A phenylalanine on a loop of the target stands out in this site, among helices rich in lysine and strands bearing tyrosines and aliphatic side chains. The target is a TfoX N-terminal domain-containing protein from Rickettsiales, possibly just one domain of it, and the binder is a nanobody. Every structure and every shift in binding described here comes from a model judging predicted interfaces, with nothing measured.

Target sequence: MSDSYVDYILDLLSPYGNITAKRMFGGHGIYKDSVIIALIINEELYFKADGTNKEQYEKLGSSPFIYEAKGKPVVISYWQVPLEILEDTSKLPVWMEQSFEISLKILQEKNRKKKL

Starting nanobody: EVQLVESGGGLVEAGGSLRLSCVASGLTFSLSRMAWFRQVPGQEREFVSHIDLTSGSTYYADSVKGRFTISRDNAKNAMYLQMNELKPDDTAVYYCAASDLDDVDGSHPMFYQFWGQGTQVTVSS

Modelled complex:
């Protein structure tokens, strides 16, 4: 709806790195140093997560973004950031850095798979 | 920033063929995927086809499988859609789209960041 939520998230995360946003049709992608770390969909923030850290989201009642495609639910590896984490300046940068490391590893693996 | 420009639309009789082109310019090296979507006024954008820019893997909506072929020319930063055996139901504005996201569903328009202006395809009966 409004870019004010995107601006709020950028202001909130900017102390912890070079944070930028790119619009997408359904929301925004959030990047640290040009590496995707989060999505904003329907005025909610979702951090990239995987098996190494998704339990911390689950313990706080978070869930991944889910949408319906071809009559079936599709789950993506972006998890809703709990409000208590958004408001905790000691934990927020730690969770964000985990997302950065996860996305950087994916990018490195993708680059390694590219052949001549 | 990435800019996408479509071309190749037009009027064609049922059973005919058209080839759509999409040329990408700007900071294109980070793109993971390109796609074609189409839209009829009053309806949501419908997935047609996408191509992974790293692997070259292609995917098609069931409604166009066997009739449409997506391809790319990396040297020209171009993507193509060859549309054969066109039907009146294929009439729509066709959009080229691109994304730098690679771990999301390529068939949903919500995850695409860059869009062309659209090109009209009209199939007469």
């Amino acid at each position: 709806m409004s870019d004010s939520y995107v601006d709020y998230i950028l202001d909130l995360l900017s102390p912890y790195g070079n944070i930028t946003a790119k619009r997408m049709f359904g929301g925004h992608g959030i990047y640290k140093d040009s590496v995707i770390i989060a999505l904003i969909i329907n005025e909610e923030l979702y951090f990239k997560a995987d098996g190494t850290n998704k339990e911390q989201y689950e313990k706080l009642g978070s869930s991944p973004f889910i949408y319906e495609a071809k009559g079936k639910p599709v789950v993506i590896s972006y998890w809703q950031v709990p409000l208590e984490i958004l408001e905790d300046t000691s934990k927020l940068p730690v969770w964000m850095e985990q997302s950065f490391e996860i996305s950087l590893k994916i990018l490195q693996e993708k680059n390694r798979k590219k052949k001549l | 920033e990435v800019q996408l420009v479509e071309s190749g639309g037009g009027l064609v009789e049922a059973g005919g063929s058209l080839r759509l082109s999409c040329v990408a310019s700007g900071l294109t090296f980070s793109l993971s995927r390109m796609a074609w979507f189409r839209q009829v006024p009053g309806q949501e954008r419908e997935f047609v086809s996408h191509i992974d820019l790293t692997s070259g893997s292609t995917y098609y909506a069931d409604s166009v499988k066997g009739r449409f072929t997506i391809s790319r020319d990396n040297a020209k930063n171009a993507m193509y859609l060859q549309m054969n055996e066109l039907k009146p139901d294929d009439t729509a504005v066709y959009y080229c789209a691109a994304s730098d996201l690679d771990d999301v569903d390529g068939s949903h328009p919500m995850f695409y960041q860059f869009w062309g202006q659209g090109t009209q395809v009209t199939v007469s009966s």

Numbering runs sequentially along each chain, without an antibody scheme. Changes are always to the binder, and each variant is built on and compared with the incumbent, the best design so far.

What do D103I and F111L do together? In CDR3, Asp103 forms a salt bridge with target Lys48 and a hydrogen bond to Ser77, while Phe111 packs against target Phe65, Tyr67 and Ile76. Computed binding goes down. Ile103 only grazes target Ile76, and Leu111 keeps just Tyr67. Either the lost charge pair or the reduced packing could be responsible.

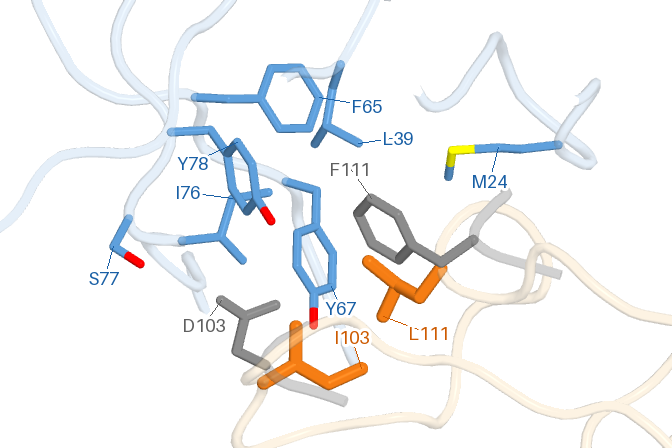
D103I and F111L near target Phe65, Tyr67, Ile76 and Ser77, with old side chains gray, new ones orange and target residues blue. Each close-up shows one of several predicted models, with close polar atoms joined by dashes; the text follows the consensus of the predictions, so the two can differ.

How does D102V fare with M110Q? Asp102 pairs with target Lys110, and Met110 rests on target Ile41 and Phe65 while its backbone bonds to Gly26. The variant is far inferior by the score. The model cannot place it reliably. A polar glutamine may suit methionine's oily surroundings poorly, but the two effects cannot be separated.

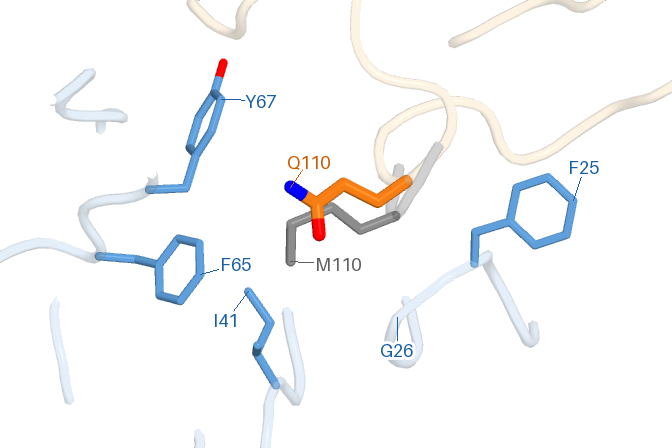
M110Q beside target Phe25, Gly26, Ile41 and Phe65.

What happens when Y59V accompanies F111L? Tyr59 in CDR2 has no steady partner, whereas Phe111 lies against target Phe65, Tyr67 and Ile76. The pair is predicted to diminish binding. Val59 makes no steady contact either, and Leu111 again holds only Tyr67. The repeated pattern suggests that leucine is too small to replace the ring, though it is never tested alone.

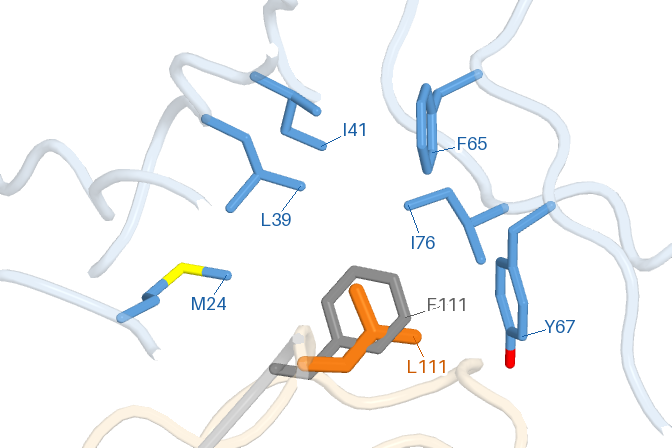
F111L among target Phe65, Tyr67 and Ile76.

What comes of T54V with D102I? Thr54 in CDR2 leans on target Lys110, the same lysine that pairs with binder Asp102. This variant is superior by the score and becomes the incumbent, carrying both changes forward. Val54 reaches target Lys110, Lys113 and Lys114. Ile102 settles against target Ile36, Lys48, Ser103, Ile106 and Leu107, and its backbone bonds to Tyr78. Broad nonpolar packing plausibly outweighs the lost salt bridge, since even lysine offers a hydrocarbon stem.

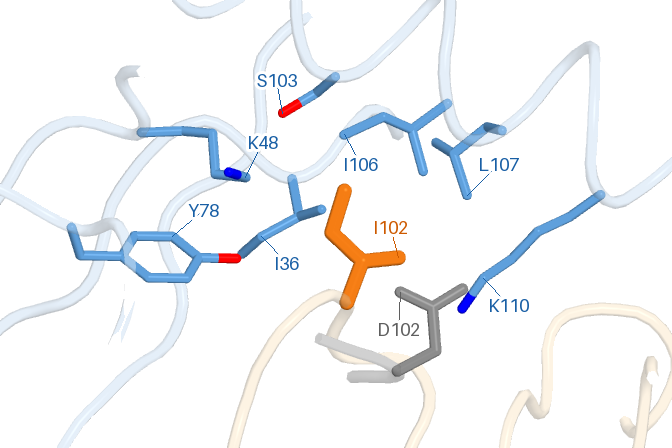
D102I with target Ile36, Lys48, Tyr78, Ile106, Leu107 and Lys110.

Where do S32Y and P109A lead? Ser32 in CDR1 now just brushes target Lys110, and Pro109 sits on target Phe25, the loop phenylalanine. Computed binding is about level, so the incumbent stays. Tyr32 only skims target Lys22, and Ala109 still meets Phe25. A small nonpolar side chain may be enough at 109.

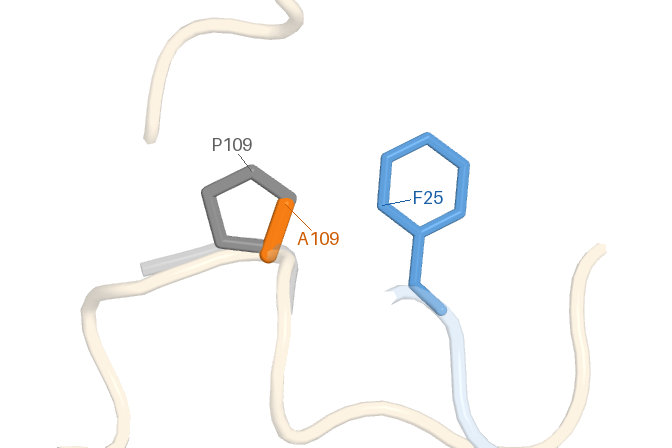
P109A next to target Phe25.

What is the effect of D100Q plus F111Y? Asp100 in CDR3 makes a salt bridge with target Lys22, and both packs on and hydrogen-bonds to target Tyr31. The incumbent's Phe111 touches target Met24, Phe65, Tyr67 and Ile76. The variant is much less likely to bind, by the model, which finds no dependable arrangement for it. Removing a charge and bringing a hydroxyl into a hydrophobic patch could both contribute.

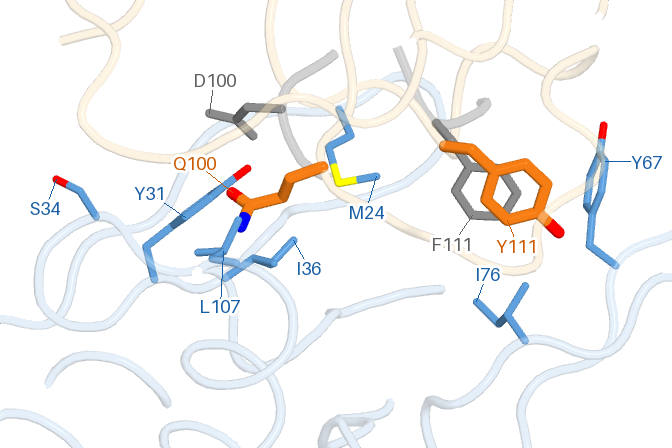
D100Q and F111Y with target Met24, Tyr31, Tyr67 and Ile76.

How does the model receive S30Y with D105E? Ser30 in CDR1 has only glancing contact with target Lys114, while Asp105 in CDR3 lies against target Tyr67 and hydrogen-bonds to it. Computed binding goes down sharply. Tyr30 meets target Ser34, and Glu105 packs on target Tyr67 and Val74 without the hydrogen bond. The longer acid may overshoot its partner, although the bulky tyrosine could also be at fault.

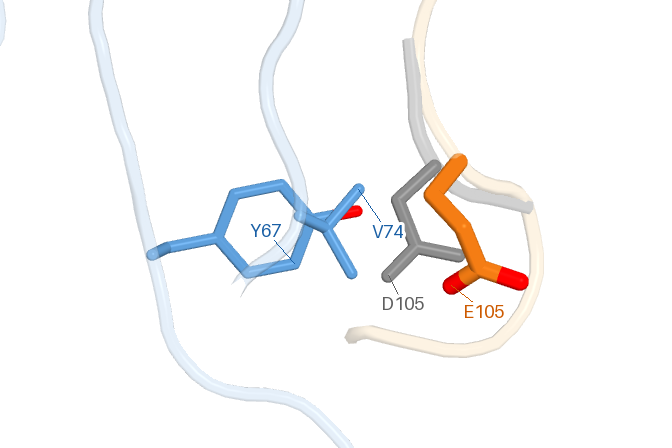
D105E beside target Tyr67 and Val74.

What does D100Y do alone? Asp100 engages target Lys22 and Tyr31. The change is predicted to diminish binding greatly. Tyr100 still packs on Tyr31 but loses both the salt bridge and the hydrogen bond, and the binder's CDR1 backbone releases target Lys114. A ring apparently cannot substitute for those polar links.

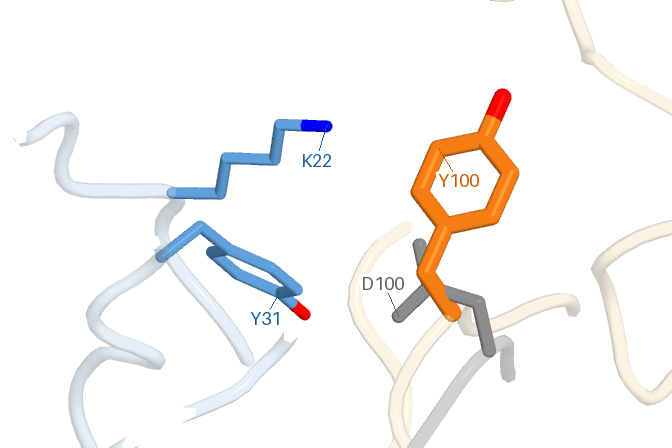
D100Y beside target Lys22 and Tyr31.

How does F111I compare? Phe111 spans target Met24, Phe65, Tyr67 and Ile76. By the score, the variant is inferior by a wide margin. Its placement is too uncertain to read contacts from, but a short, branched side chain probably cannot cover the surface that a flat ring does.

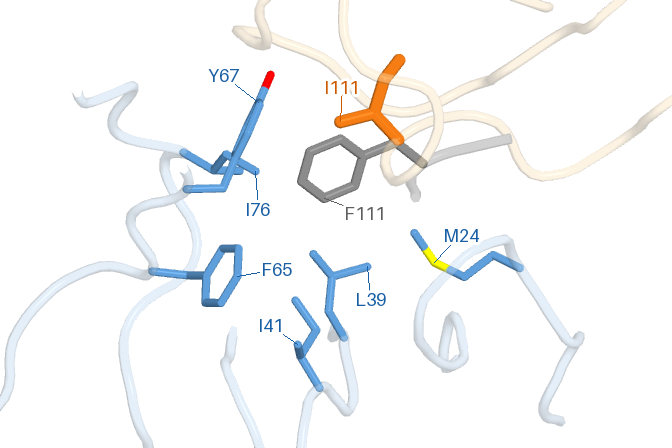
F111I among target Met24, Phe65, Tyr67 and Ile76.

What follows from D100W with F111E? Asp100 holds target Lys22 and Tyr31, and Phe111 occupies the patch around target Phe65 and Ile76. By the model, this variant is far less likely to bind. No trustworthy complex emerges. Tryptophan cannot form the salt bridge, and glutamate would bring charge among nonpolar groups, so either could be costly.

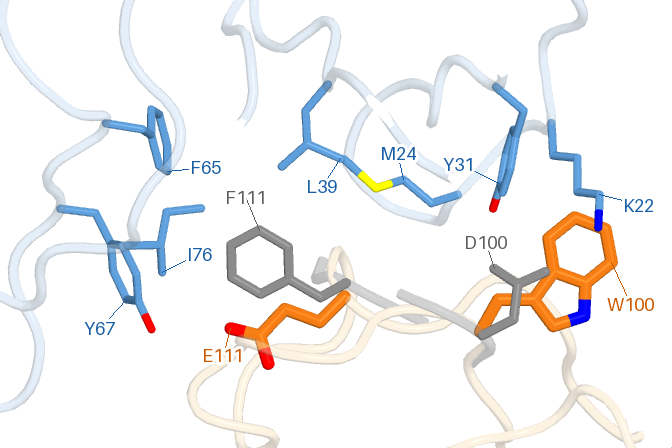
D100W and F111E, laid onto the incumbent's pose, with target Lys22, Tyr31, Phe65, Tyr67 and Ile76.

What about D100Q with D105M? Asp100 bonds to target Lys22 and Tyr31, and Asp105 to target Tyr67. Computed binding goes down steeply. The model again settles on no clear pose. Both carboxylates are gone, and their polar bonds may be missed, but neither change can be singled out.

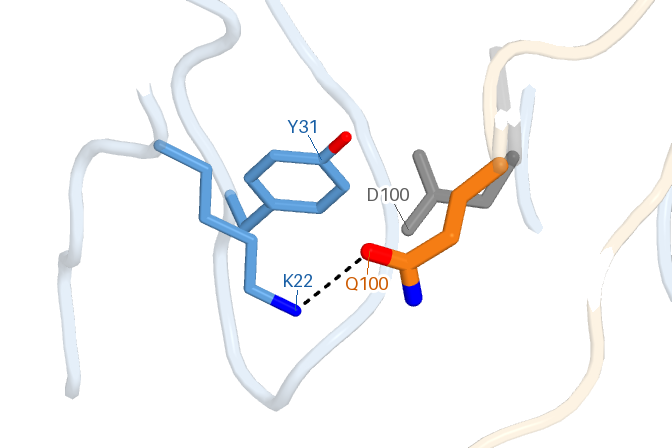
D100Q near target Lys22 and Tyr31.

How do F29S and S99T play out? Phe29 in CDR1 reaches target Lys114 through a backbone hydrogen bond, and Ser99 in CDR3 has no steady contact. Together they are predicted to boost binding, and both pass into the new incumbent. Ser29 keeps the backbone bond, and Thr99 still lacks a steady partner. Elsewhere, binder Asp105 gains packing on target Val74, and binder Met110 adds a backbone bond to target Phe25. The changed residues' own contacts do not explain the gain, which may reflect a shift in loop shape.

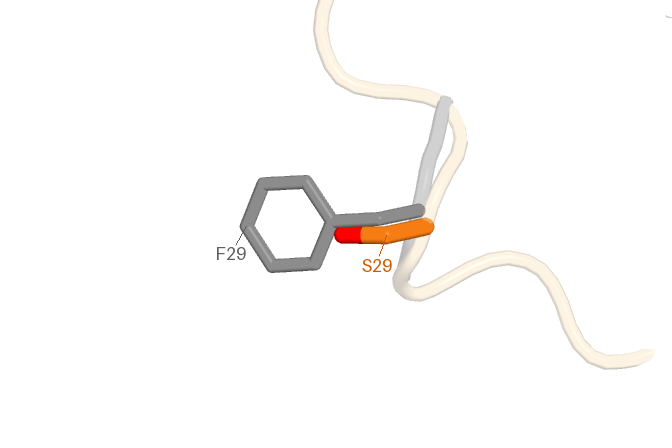
F29S, with no target residue close enough to be drawn.

What does D100M bring? Asp100 again starts with its salt bridge to target Lys22 and hydrogen bond to Tyr31. The variant proves greatly inferior by the score. Met100 packs on both residues but bonds to neither. As with tyrosine, touching these partners seems a poor substitute for matching their charge and polarity.

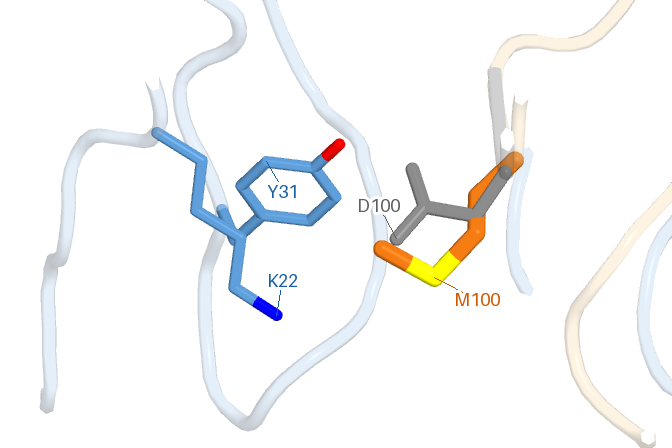
D100M beside target Lys22 and Tyr31.

How does H108N affect the interface? His108 in CDR3 packs against target Tyr67. The variant is more likely to bind, by the model, and takes over as incumbent. Asn108 preserves the packing and adds a hydrogen bond to Tyr67. The compact amide probably fits this tyrosine's bonding geometry better than the histidine ring does.

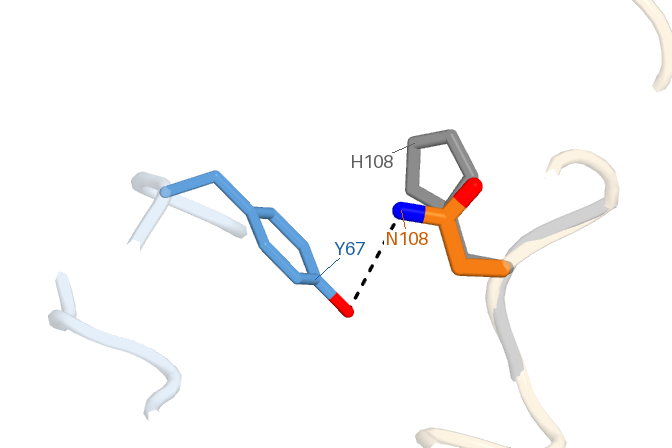
H108N next to target Tyr67.

What results from Q113N? Gln113 in CDR3 rests on target Met24 and hydrogen-bonds to target Tyr31. Computed binding goes down. Asn113 retains both contacts, but binder Phe111 loses touch with Met24. The shorter side chain may pull the loop out of position, though the contacts explain little.

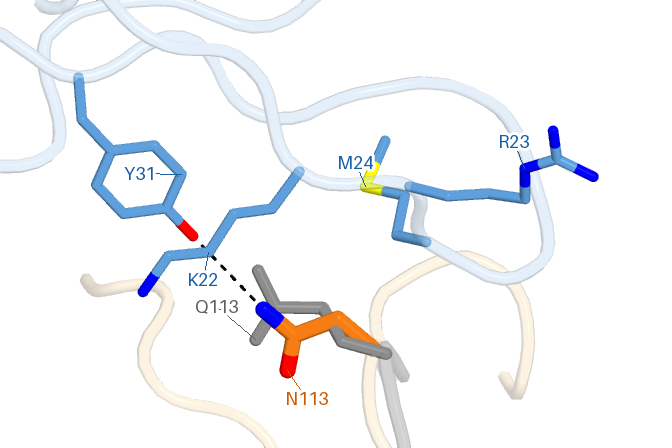
Q113N with target Lys22, Arg23, Met24 and Tyr31.

How does F111Y behave by itself? Phe111 contacts target Met24, Phe65, Tyr67 and Ile76. The change is predicted to diminish binding. Tyr111 keeps the others but loses Phe65, and binder Asp105 no longer packs on target Tyr67. The ring seems to preserve much of the fit, with the hydroxyl a likely source of strain.

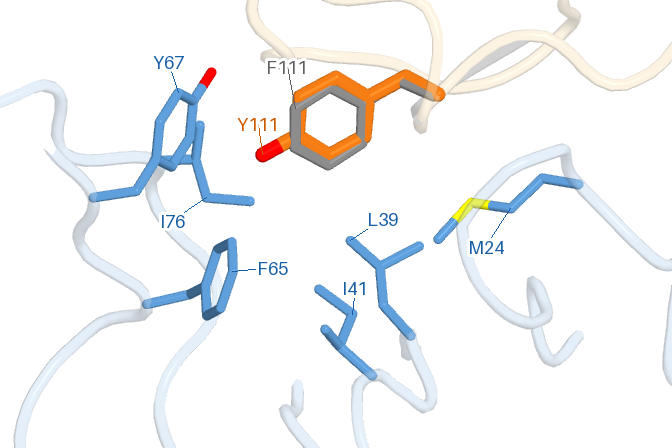
F111Y among target Met24, Phe65, Tyr67 and Ile76.

What does I102D, a return to the starting residue, do? Ile102 now packs on target Ile36, Lys48, Ser103 and Ile106, with a backbone bond to Tyr78. Computed binding goes down a long way. Asp102 regains the salt bridge to target Lys110 but keeps only Ile106 of those partners. This single change shows isoleucine's value here, most likely because filling the site is worth more than pairing with that lysine.

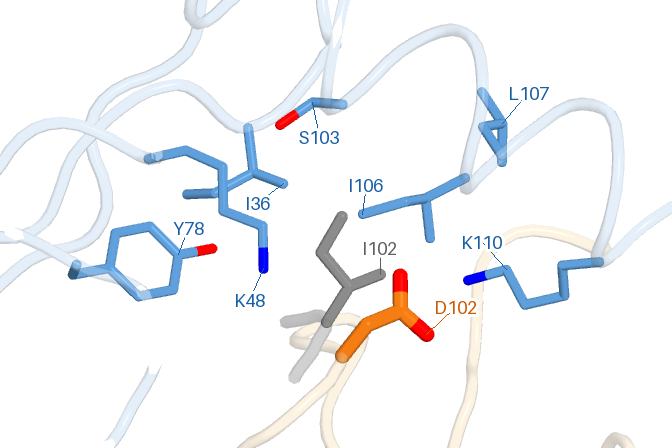
I102D with target Ile36, Lys48, Tyr78, Ser103, Ile106 and Lys110.

The best design overall carries F29S, T54V, S99T, D102I and H108N. It is far superior to the start by the score, and its interface is predicted with confidence.

Final nanobody: EVQLVESGGGLVEAGGSLRLSCVASGLTSSLSRMAWFRQVPGQEREFVSHIDLVSGSTYYADSVKGRFTISRDNAKNAMYLQMNELKPDDTAVYYCAATDLIDVDGSNPMFYQFWGQGTQVTVSS

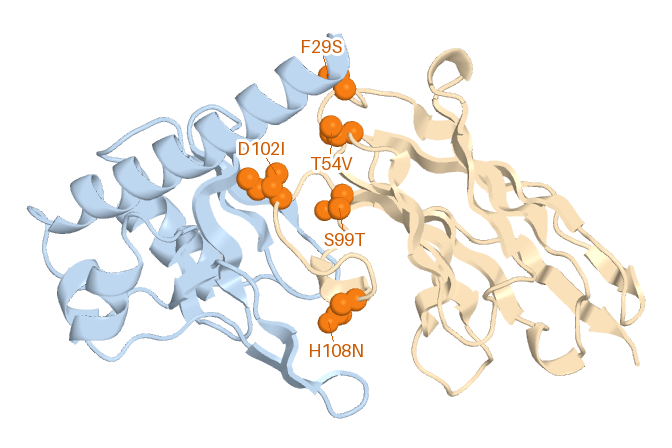
The final complex, with the target pale blue, the binder pale orange and side chains that differ from the start as orange spheres.

For this target, the predictions favor an interface carried by CDR3, with the clearest preferences at three binder positions. They favor aspartate at 100, facing target Lys22 and Tyr31; isoleucine at 102, against target Ile36 and Ile106; and phenylalanine at 111, across target Met24, Phe65, Tyr67 and Ile76. Asparagine at 108 suits target Tyr67, and glutamine at 113 is preferred to the shorter amide.

Binder Asp103, Asp105 and Met110 look worth keeping, as does Val54 against the target's helical lysines, though these positions change only alongside others. The modelled complex also surrounds target Phe25 with binder Arg45, Pro109 and Trp115, plus backbone bonds from Met110 and Tyr112.

The predictions argue against neutral replacements at 100, aspartate at 102, and aliphatic, charged or hydroxyl-bearing side chains at 111. A nearby lysine is not reason enough to choose an acid: the model favors the charge pair with target Lys22, yet prefers nonpolar packing to the one with target Lys110.